# Designing a minibinder against an HU family DNA-binding protein

The target was the HU family DNA-binding protein of *Acidithiobacillus ferridurans*.

Target sequence: MNKQELISIITKTTNLSTANADAAVRALTEVISTALTNGDTVTISGFGTFATNERAARTGRNPATGESIEIPAKKAISFKPSKTLREAINT

Starting binder: GISLKDADRFARMMARAFEKEAEKRLKDPKKIEELRRMLRSERRQLLEMARRGVPAGEILEFLLSRIFEEDRFIKENAQ

The two are predicted to dock like this:
């Protein structure tokens, strides 16, 4: 499912115009992206929580050469589904 | 929460979408001005929510509820 297909489903289920269904999708993605960029979380009741986690820098080894290499700290995005959503996919 | 700068950006994003749709559908200058008053009130509320540190999820719910209300307004006044 792509963005255009999602907008089409939203217009049919909500009676929003296509333009305002697009605005709703944009609001969803923009707010979530902005919050995560700022290190904040987004919780949508009955759906789940979007968050940013930091993975610490560490020292690893090149398995081919045995040389020590630096693996830098990195931020990752995570999604924790709500109980409601986790149960819904198992019915 | 979101910053005041981000709250203002969201308000401008929403206003652009609704003004574009209104220009296509609404011809009465009085109705266009009424929509603009709604958008100004929405912006003020969004900035206040940001200032108070309201969680981003509640800001999203607010934006979505305004989309439904403003879509209804345009549809009702385009007839």
């Amino acid at each position: 499912m792509n963005k255009q297909e999602l907008i089409s489903i939203i217009t049919k289920t909500t009676n929003l115009s296509t333009a305002n269904a697009d605005a709703a999708v944009r609001a969803l993605t923009e707010v979530i992206s902005t919050a995560l960029t700022n290190g904040d979380t987004v919780t949508i009741s009955g759906f789940g929580t979007f968050a940013t986690n930091e993975r610490a820098a560490r020292t690893g080894r090149n398995p081919a050469t045995g040389e020590s290499i630096e693996i830098p700290a990195k931020k990752a995005i995570s999604f924790k589904p709500s109980k409601t959503l986790r149960e819904a996919i198992n019915t | 929460g979101i910053s005041l700068k981000d709250a203002d950006r969201f308000a401008r994003m929403m206003a652009r979408a609704f003004e574009k749709e209104a220009e296509k559908r609404l011809k009465d200058p009085k109705k266009i001005e009424e929509l603009r008053r709604m958008l100004r009130s929405e912006r003020r509320q969004l900035l206040e929510m940001a200032r108070r540190g309201v969680p981003a999820g509640e800001i999203l719910e607010f934006l979505l509820s305004r989309i439904f209300e403003e879509d209804r307004f345009i549809k009702e006044n385009a007839q």

All structures and binding outcomes here are computed predictions, and none was measured in an assay.

## F18M and D71F

Binder Phe18, in helix 1, lay against target Asn20. Asp71, in helix 3, touched target Leu16 and hydrogen-bonded to Asn20 and to Ser17, including its backbone. Changing both was predicted to weaken binding, and no reliable complex emerged. Phenylalanine cannot make those hydrogen bonds, a plausible cause, though F18M may have contributed.

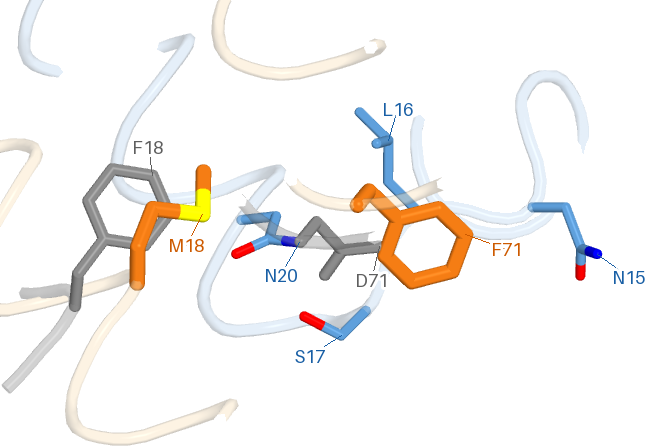
D71F and F18M near target Asn15, Leu16, Ser17 and Asn20, with old side chains gray, new ones orange and target residues blue. In every panel, a dashed line is a polar contact in that particular model; the text goes by what most predictions agree on, which may be fewer bonds.

## G1A and M14F

The binder's N-terminal Gly1 made a backbone hydrogen bond to target Asp40, while Met14 had no persistent contact. Predicted binding stayed about the same, and the parent was kept. Ala1 retained the bond and Phe14 reached target Ala23 and Ala27, but binder Met13 lost Arg26 and Ala27, and Leu63 lost Ala27. The ring apparently traded one set of contacts for another.

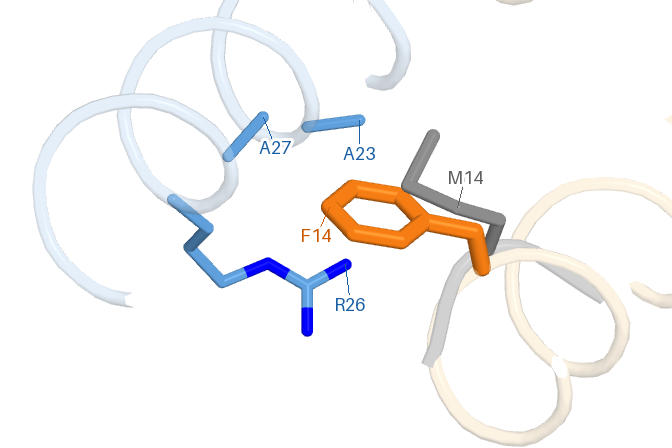
M14F with target Ala23, Arg26 and Ala27.

## D6E and F68I

Binder Asp6 rested on target Thr34, and Phe68 covered target Thr14 and Leu16. This variant was predicted to weaken binding and could not be placed with confidence. Isoleucine may have covered that patch less well than a ring, or the longer glutamate may have fitted poorly.

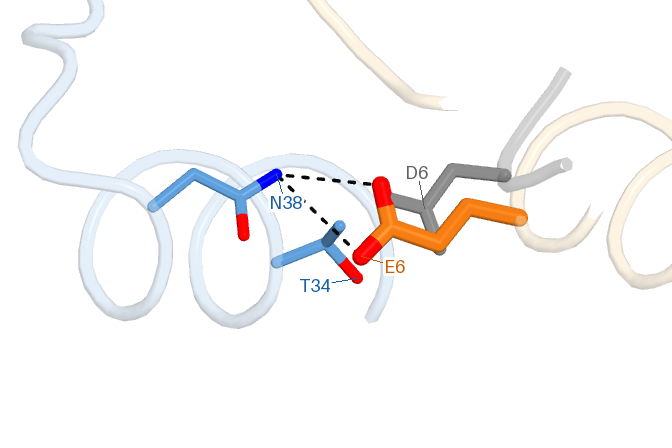
D6E beside target Thr34 and Asn38.

## A17G, E21K, L64N and F68N

In binder helix 1, Ala17 grazed target Ala23, and Glu21 grazed Ser17 and Ala19. In helix 3, Leu64 met target Ala24, and Phe68 met Thr14 and Leu16. Together the changes were predicted to weaken binding greatly, leaving no dependable pose. The asparagines put polar groups against largely nonpolar surface, and glycine could have loosened helix 1.

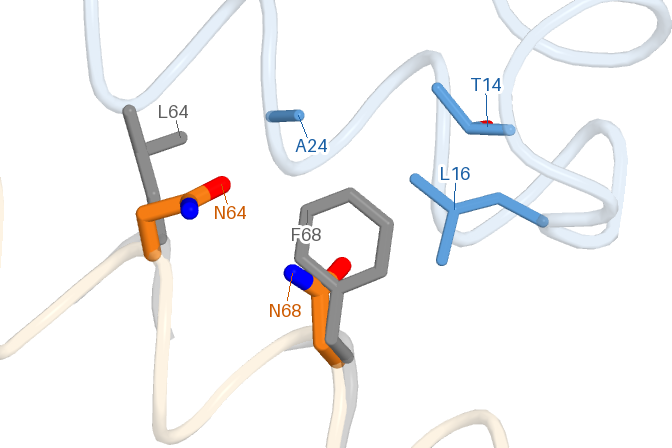
F68N and L64N, laid onto the parent's pose, with target Thr14, Leu16 and Ala24.

## R9M, G57F, L60P and K75M

Binder Arg9 formed a salt bridge with target Glu30 and a hydrogen bond to Thr34. Gly57 brushed target Val42 and Thr43, Leu60 sat against Ala27, Leu28 and Val31, and Lys75 bonded to the Asn15 backbone. A severe weakening of binding was predicted, with no credible docking. Proline probably disrupted helix 3, but lost polar bonds and a bulky Phe57 were also suspects.

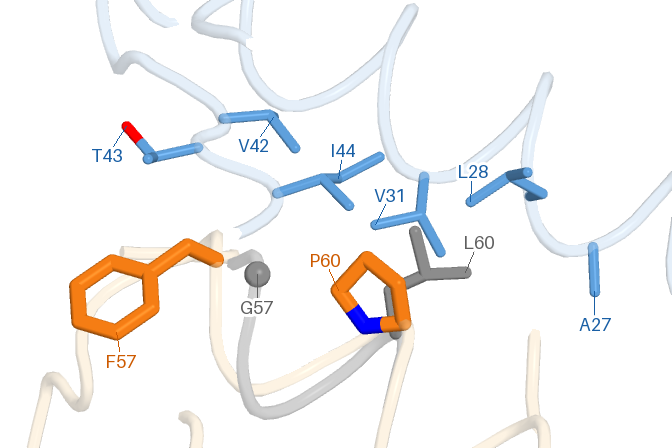
L60P and G57F with target Ala27, Leu28, Val31, Val42, Thr43 and Ile44.

## G1S, F10L, F68V and E70Q

Binder Gly1 bonded to target Asp40, Phe10 lay across Glu30, Val31 and Thr34, and Phe68 covered Thr14 and Leu16. Glu70 had no steady partner. The combination was predicted to weaken binding, and its placement was uncertain. Shrinking both aromatic residues probably left the interface underfilled.

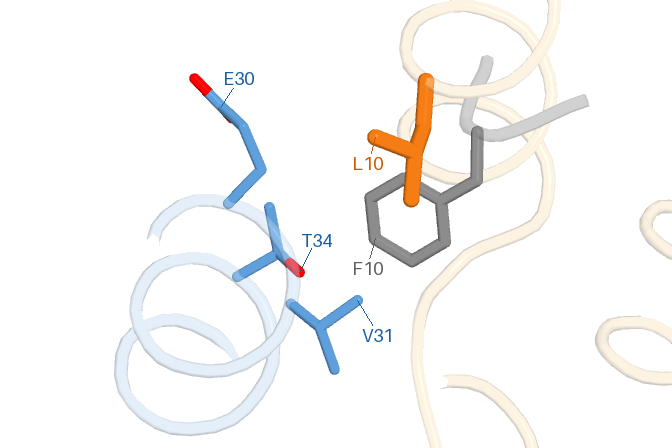
F10L against target Glu30, Val31 and Thr34.

## R9F and E21M

Binder Arg9 engaged target Glu30 and Thr34, whereas Glu21 only skimmed Ser17 and Ala19. Binding was predicted to weaken, and no trustworthy pose was found. Losing arginine's salt bridge and hydrogen bond seemed the likelier cause, though the changes were not separated.

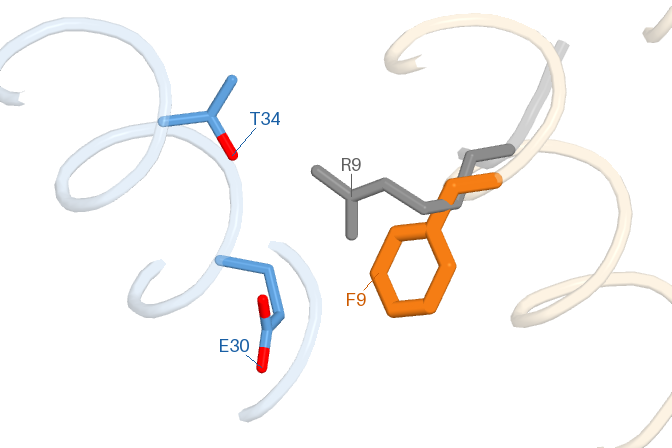
R9F near target Glu30 and Thr34.

## G1S and A17H

Binder Gly1 held target Asp40 through a backbone bond, and Ala17 only just reached Ala23. This pair was predicted to strengthen binding greatly, and the variant became the parent. Ser1 kept the backbone bond. His17 settled against target Ala19 and Ala23 and hydrogen-bonded to Asn20, while binder Met13 lost Ala27. Histidine offers both a flat ring for small side chains to lie against and a polar nitrogen, making it the likelier contributor, although it was never tested alone.

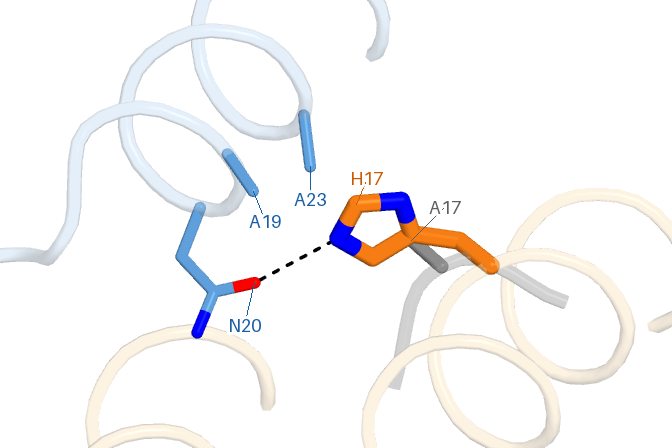
A17H with target Ala19, Asn20 and Ala23.

## F18H and D71Q

Binder Phe18 touched target Asn20, and Asp71 bonded to Ser17 and Asn20 beside Leu16. Relative to the new parent, the changes were predicted to weaken binding. His18 made no lasting contact, though His17 now also leaned on Asn20. Gln71 kept the Leu16 contact and the bonds to Asn20 and the Ser17 backbone, and added one to the Asn15 backbone. However, it lost the Ser17 side-chain bond, and binder Phe68 slipped off Thr14. A short, charged aspartate may better suit this spot at the start of a target helix.

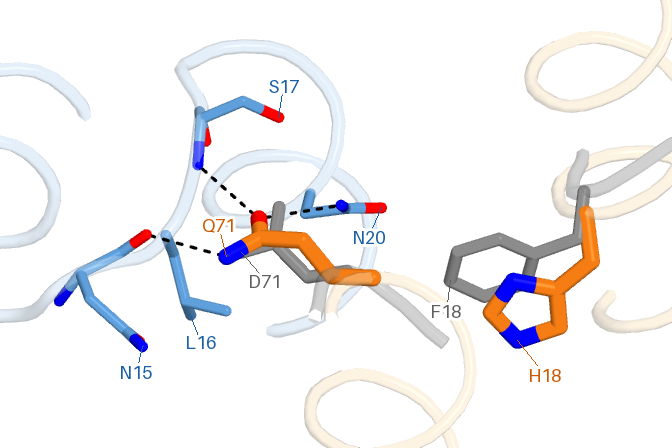
D71Q and F18H with target Asn15, Leu16, Ser17 and Asn20.

## R9E, F10W, M13Q and L60E

Binder Arg9 paired with target Glu30, Phe10 spanned Glu30, Val31 and Thr34, Met13 touched Arg26, and Leu60 contacted Ala27, Leu28 and Val31. The prediction was for sharply weakened binding, without a reliable complex. Glu9 would face a like charge and Glu60 would bury a charge in a hydrophobic patch, either of which could have been costly.

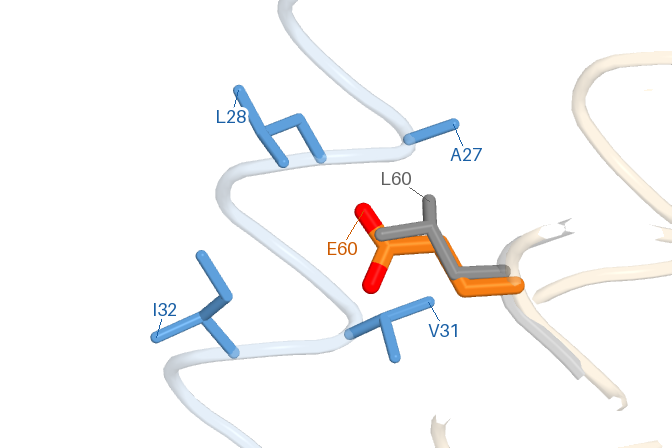
L60E, laid onto the parent's pose, with target Ala27, Leu28, Val31 and Ile32.

## S1T and F68L

Binder Ser1 made the backbone bond to target Asp40, and Phe68 bridged Thr14 and Leu16. These changes were predicted to weaken binding. Thr1 preserved the bond, but Leu68 reached only Leu16. This suggested that hydrophobicity alone was insufficient at position 68 and that the ring's reach mattered.

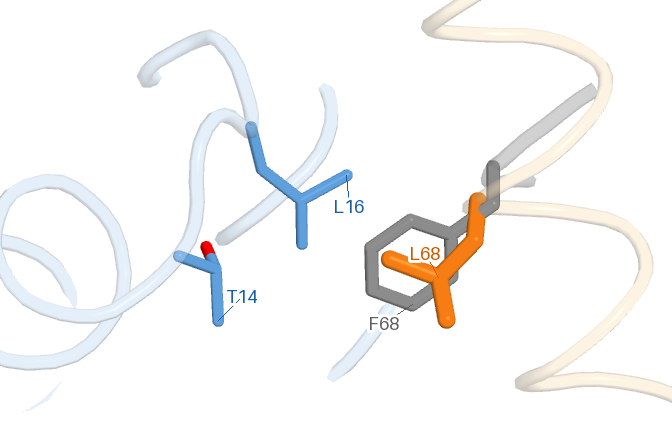
F68L with target Thr14 and Leu16.

## R9Y, L64R, I67M and F68L

Binder Arg9 bonded to target Glu30 and Thr34. Along helix 3, Leu64 touched target Ala24, Ile67 touched Asn20, Ala23 and Ala24, and Phe68 touched Thr14 and Leu16. The variant was predicted to weaken binding substantially, and no convincing pose remained. Besides removing the salt bridge and the ring at 68, it put a charged Arg64 against nonpolar surface, probably compounding the losses.

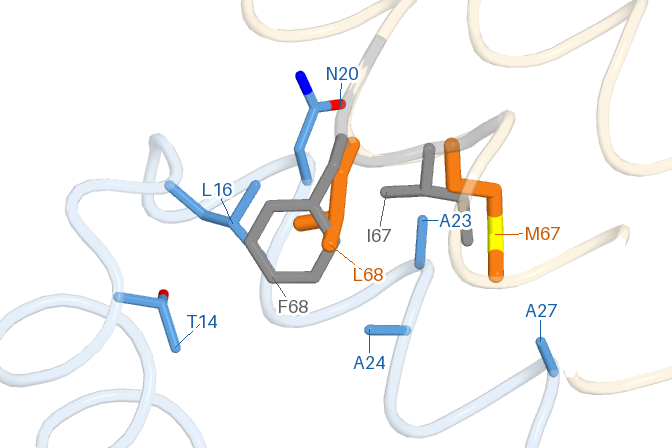
I67M and F68L, laid onto the parent's pose, with target Thr14, Leu16, Asn20, Ala23, Ala24 and Ala27.

## R9K and K75L

Binder Arg9 linked target Glu30 and Thr34, and Lys75 hydrogen-bonded to the Asn15 backbone. Replacing them was predicted to weaken binding. Lys9 kept the Thr34 bond but not the salt bridge, and Leu75 had no steady contact. Binder Met13 gained Ala27 and Glu30, evidently without compensating. Arginine's broad guanidinium group may span Glu30 and Thr34 in a way lysine cannot, though losing the Asn15 bond could have mattered as much.

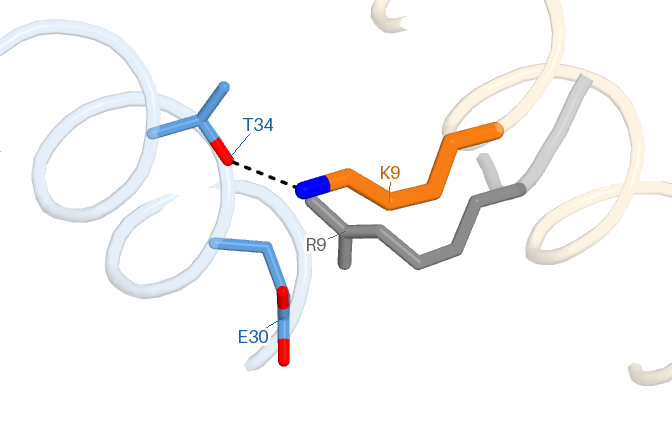
R9K with target Glu30 and Thr34.

## M13R, F18Q, K20R and L64M

Binder Met13 touched target Arg26, Phe18 touched Asn20, and Leu64 touched Ala24, while Lys20 had no regular partner. Together the changes were predicted to strengthen binding, and all were carried into the next parent.

Arg13 formed a salt bridge with target Glu30, Gln18 hydrogen-bonded to Asn20, and binder Arg20 remained unengaged. Met64 extended across target Ala24, Ala27 and Leu28. Elsewhere, binder Ile2 gained Ala35 and Glu21 gained Ala19, while Leu60 gave up Ala27. Better polar pairing and a flexible hydrophobic chain filling the space over the alanines could both have helped, but no single change could be credited.

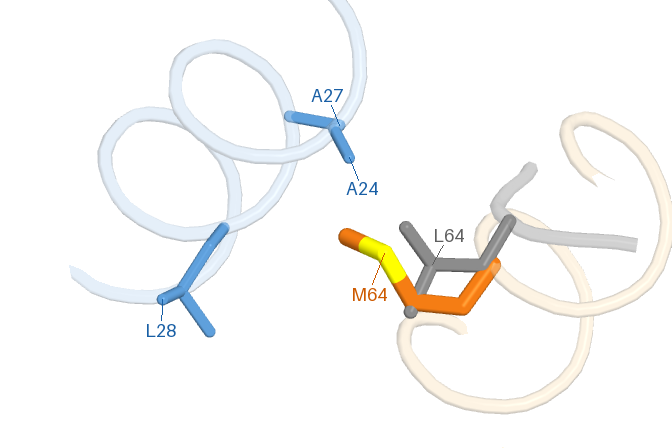
L64M with target Ala24, Ala27 and Leu28.

## Q18R and F68Y

Binder Gln18 hydrogen-bonded to target Asn20, and Phe68 lay on Thr14 and Leu16. Against the updated parent, binding was predicted to weaken markedly, with no well-defined complex. Tyrosine's hydroxyl may have lacked room or a partner, or arginine may have been too long to replace glutamine.

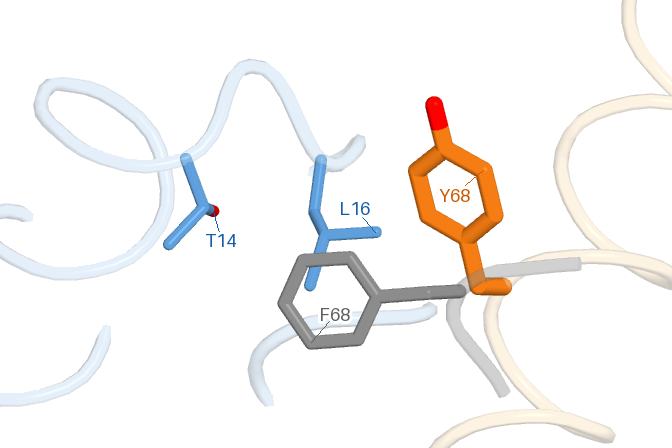
F68Y near target Thr14 and Leu16.

## L63F and I67V

Binder Leu63 made slight contact with target Val31, and Ile67 rested on Asn20 and Ala24. The pair was predicted to weaken binding. Phe63 gained purchase on Ala27 and Val31, and binder Met14 reached Ala23, but Val67 lost Ala24. The Arg9 bond to Thr34 also disappeared, as did the contacts of Glu21 with Ala19 and Met64 with Leu28. Adding bulk at one turn and removing it at the next may have shifted how the binder sat.

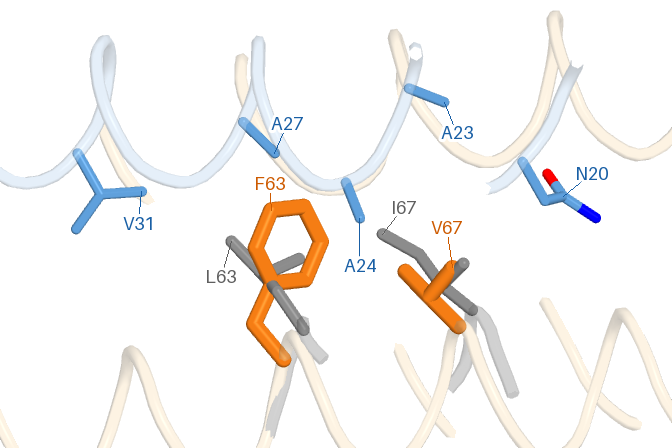
I67V and L63F with target Asn20, Ala23, Ala24, Ala27 and Val31.

## S1T and D71L

Binder Ser1 bonded to target Asp40, and Asp71 touched Leu16 while bonding to Ser17 and Asn20. This variant was predicted to weaken binding drastically and had no reliable placement. Since Thr1 had preserved its backbone bond earlier, suspicion fell on Leu71, whose side chain cannot hydrogen-bond.

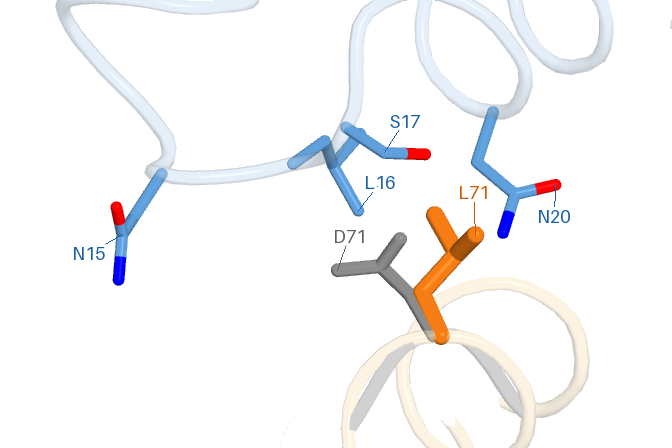
D71L, laid onto the parent's pose, with target Asn15, Leu16, Ser17 and Asn20.

## The final design and what the target wants

The best design carried G1S, M13R, A17H, F18Q, K20R and L64M. It was predicted to bind far more strongly than the start, with a confidently modelled interface.

Final binder: SISLKDADRFARRMARHQEREAEKRLKDPKKIEELRRMLRSERRQLLEMARRGVPAGEILEFLMSRIFEEDRFIKENAQ

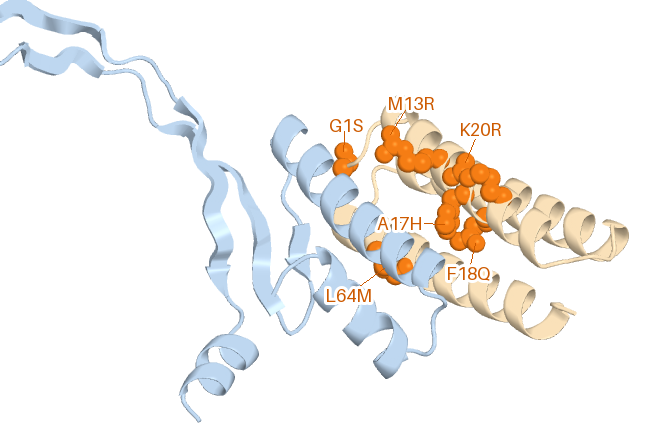
The final complex, with the target pale blue, the binder pale orange and side chains that differ from the start as orange spheres.

The predictions favored a hydrophobic center laid along the target's helix. Binder Phe10 covered target Glu30, Val31 and Thr34, Leu60 met Leu28, Val31 and Ile44, Met64 spanned Ala24, Ala27 and Leu28, and Ile67 met Asn20 and Ala24. Phe68 bridged Thr14 and Leu16, and every variant that replaced it fared worse.

Around that center, they favored matched polar groups. Binder Arg9 and Arg13 paired with target Glu30, and Asp6 bonded to Asn38. His17, Gln18 and Asp71 converged on target Asn20, with Asp71 also holding Ser17 and Lys75 holding the Asn15 backbone. Position 1 reached Asp40 through a backbone bond that several small residues supported.

The predictions argued against charged or polar residues in the center, proline in helix 3, smaller side chains at 10, 67 or 68, and replacing Arg9 or Asp71. Because every variant combined changes, these preferences for individual positions remain inferences.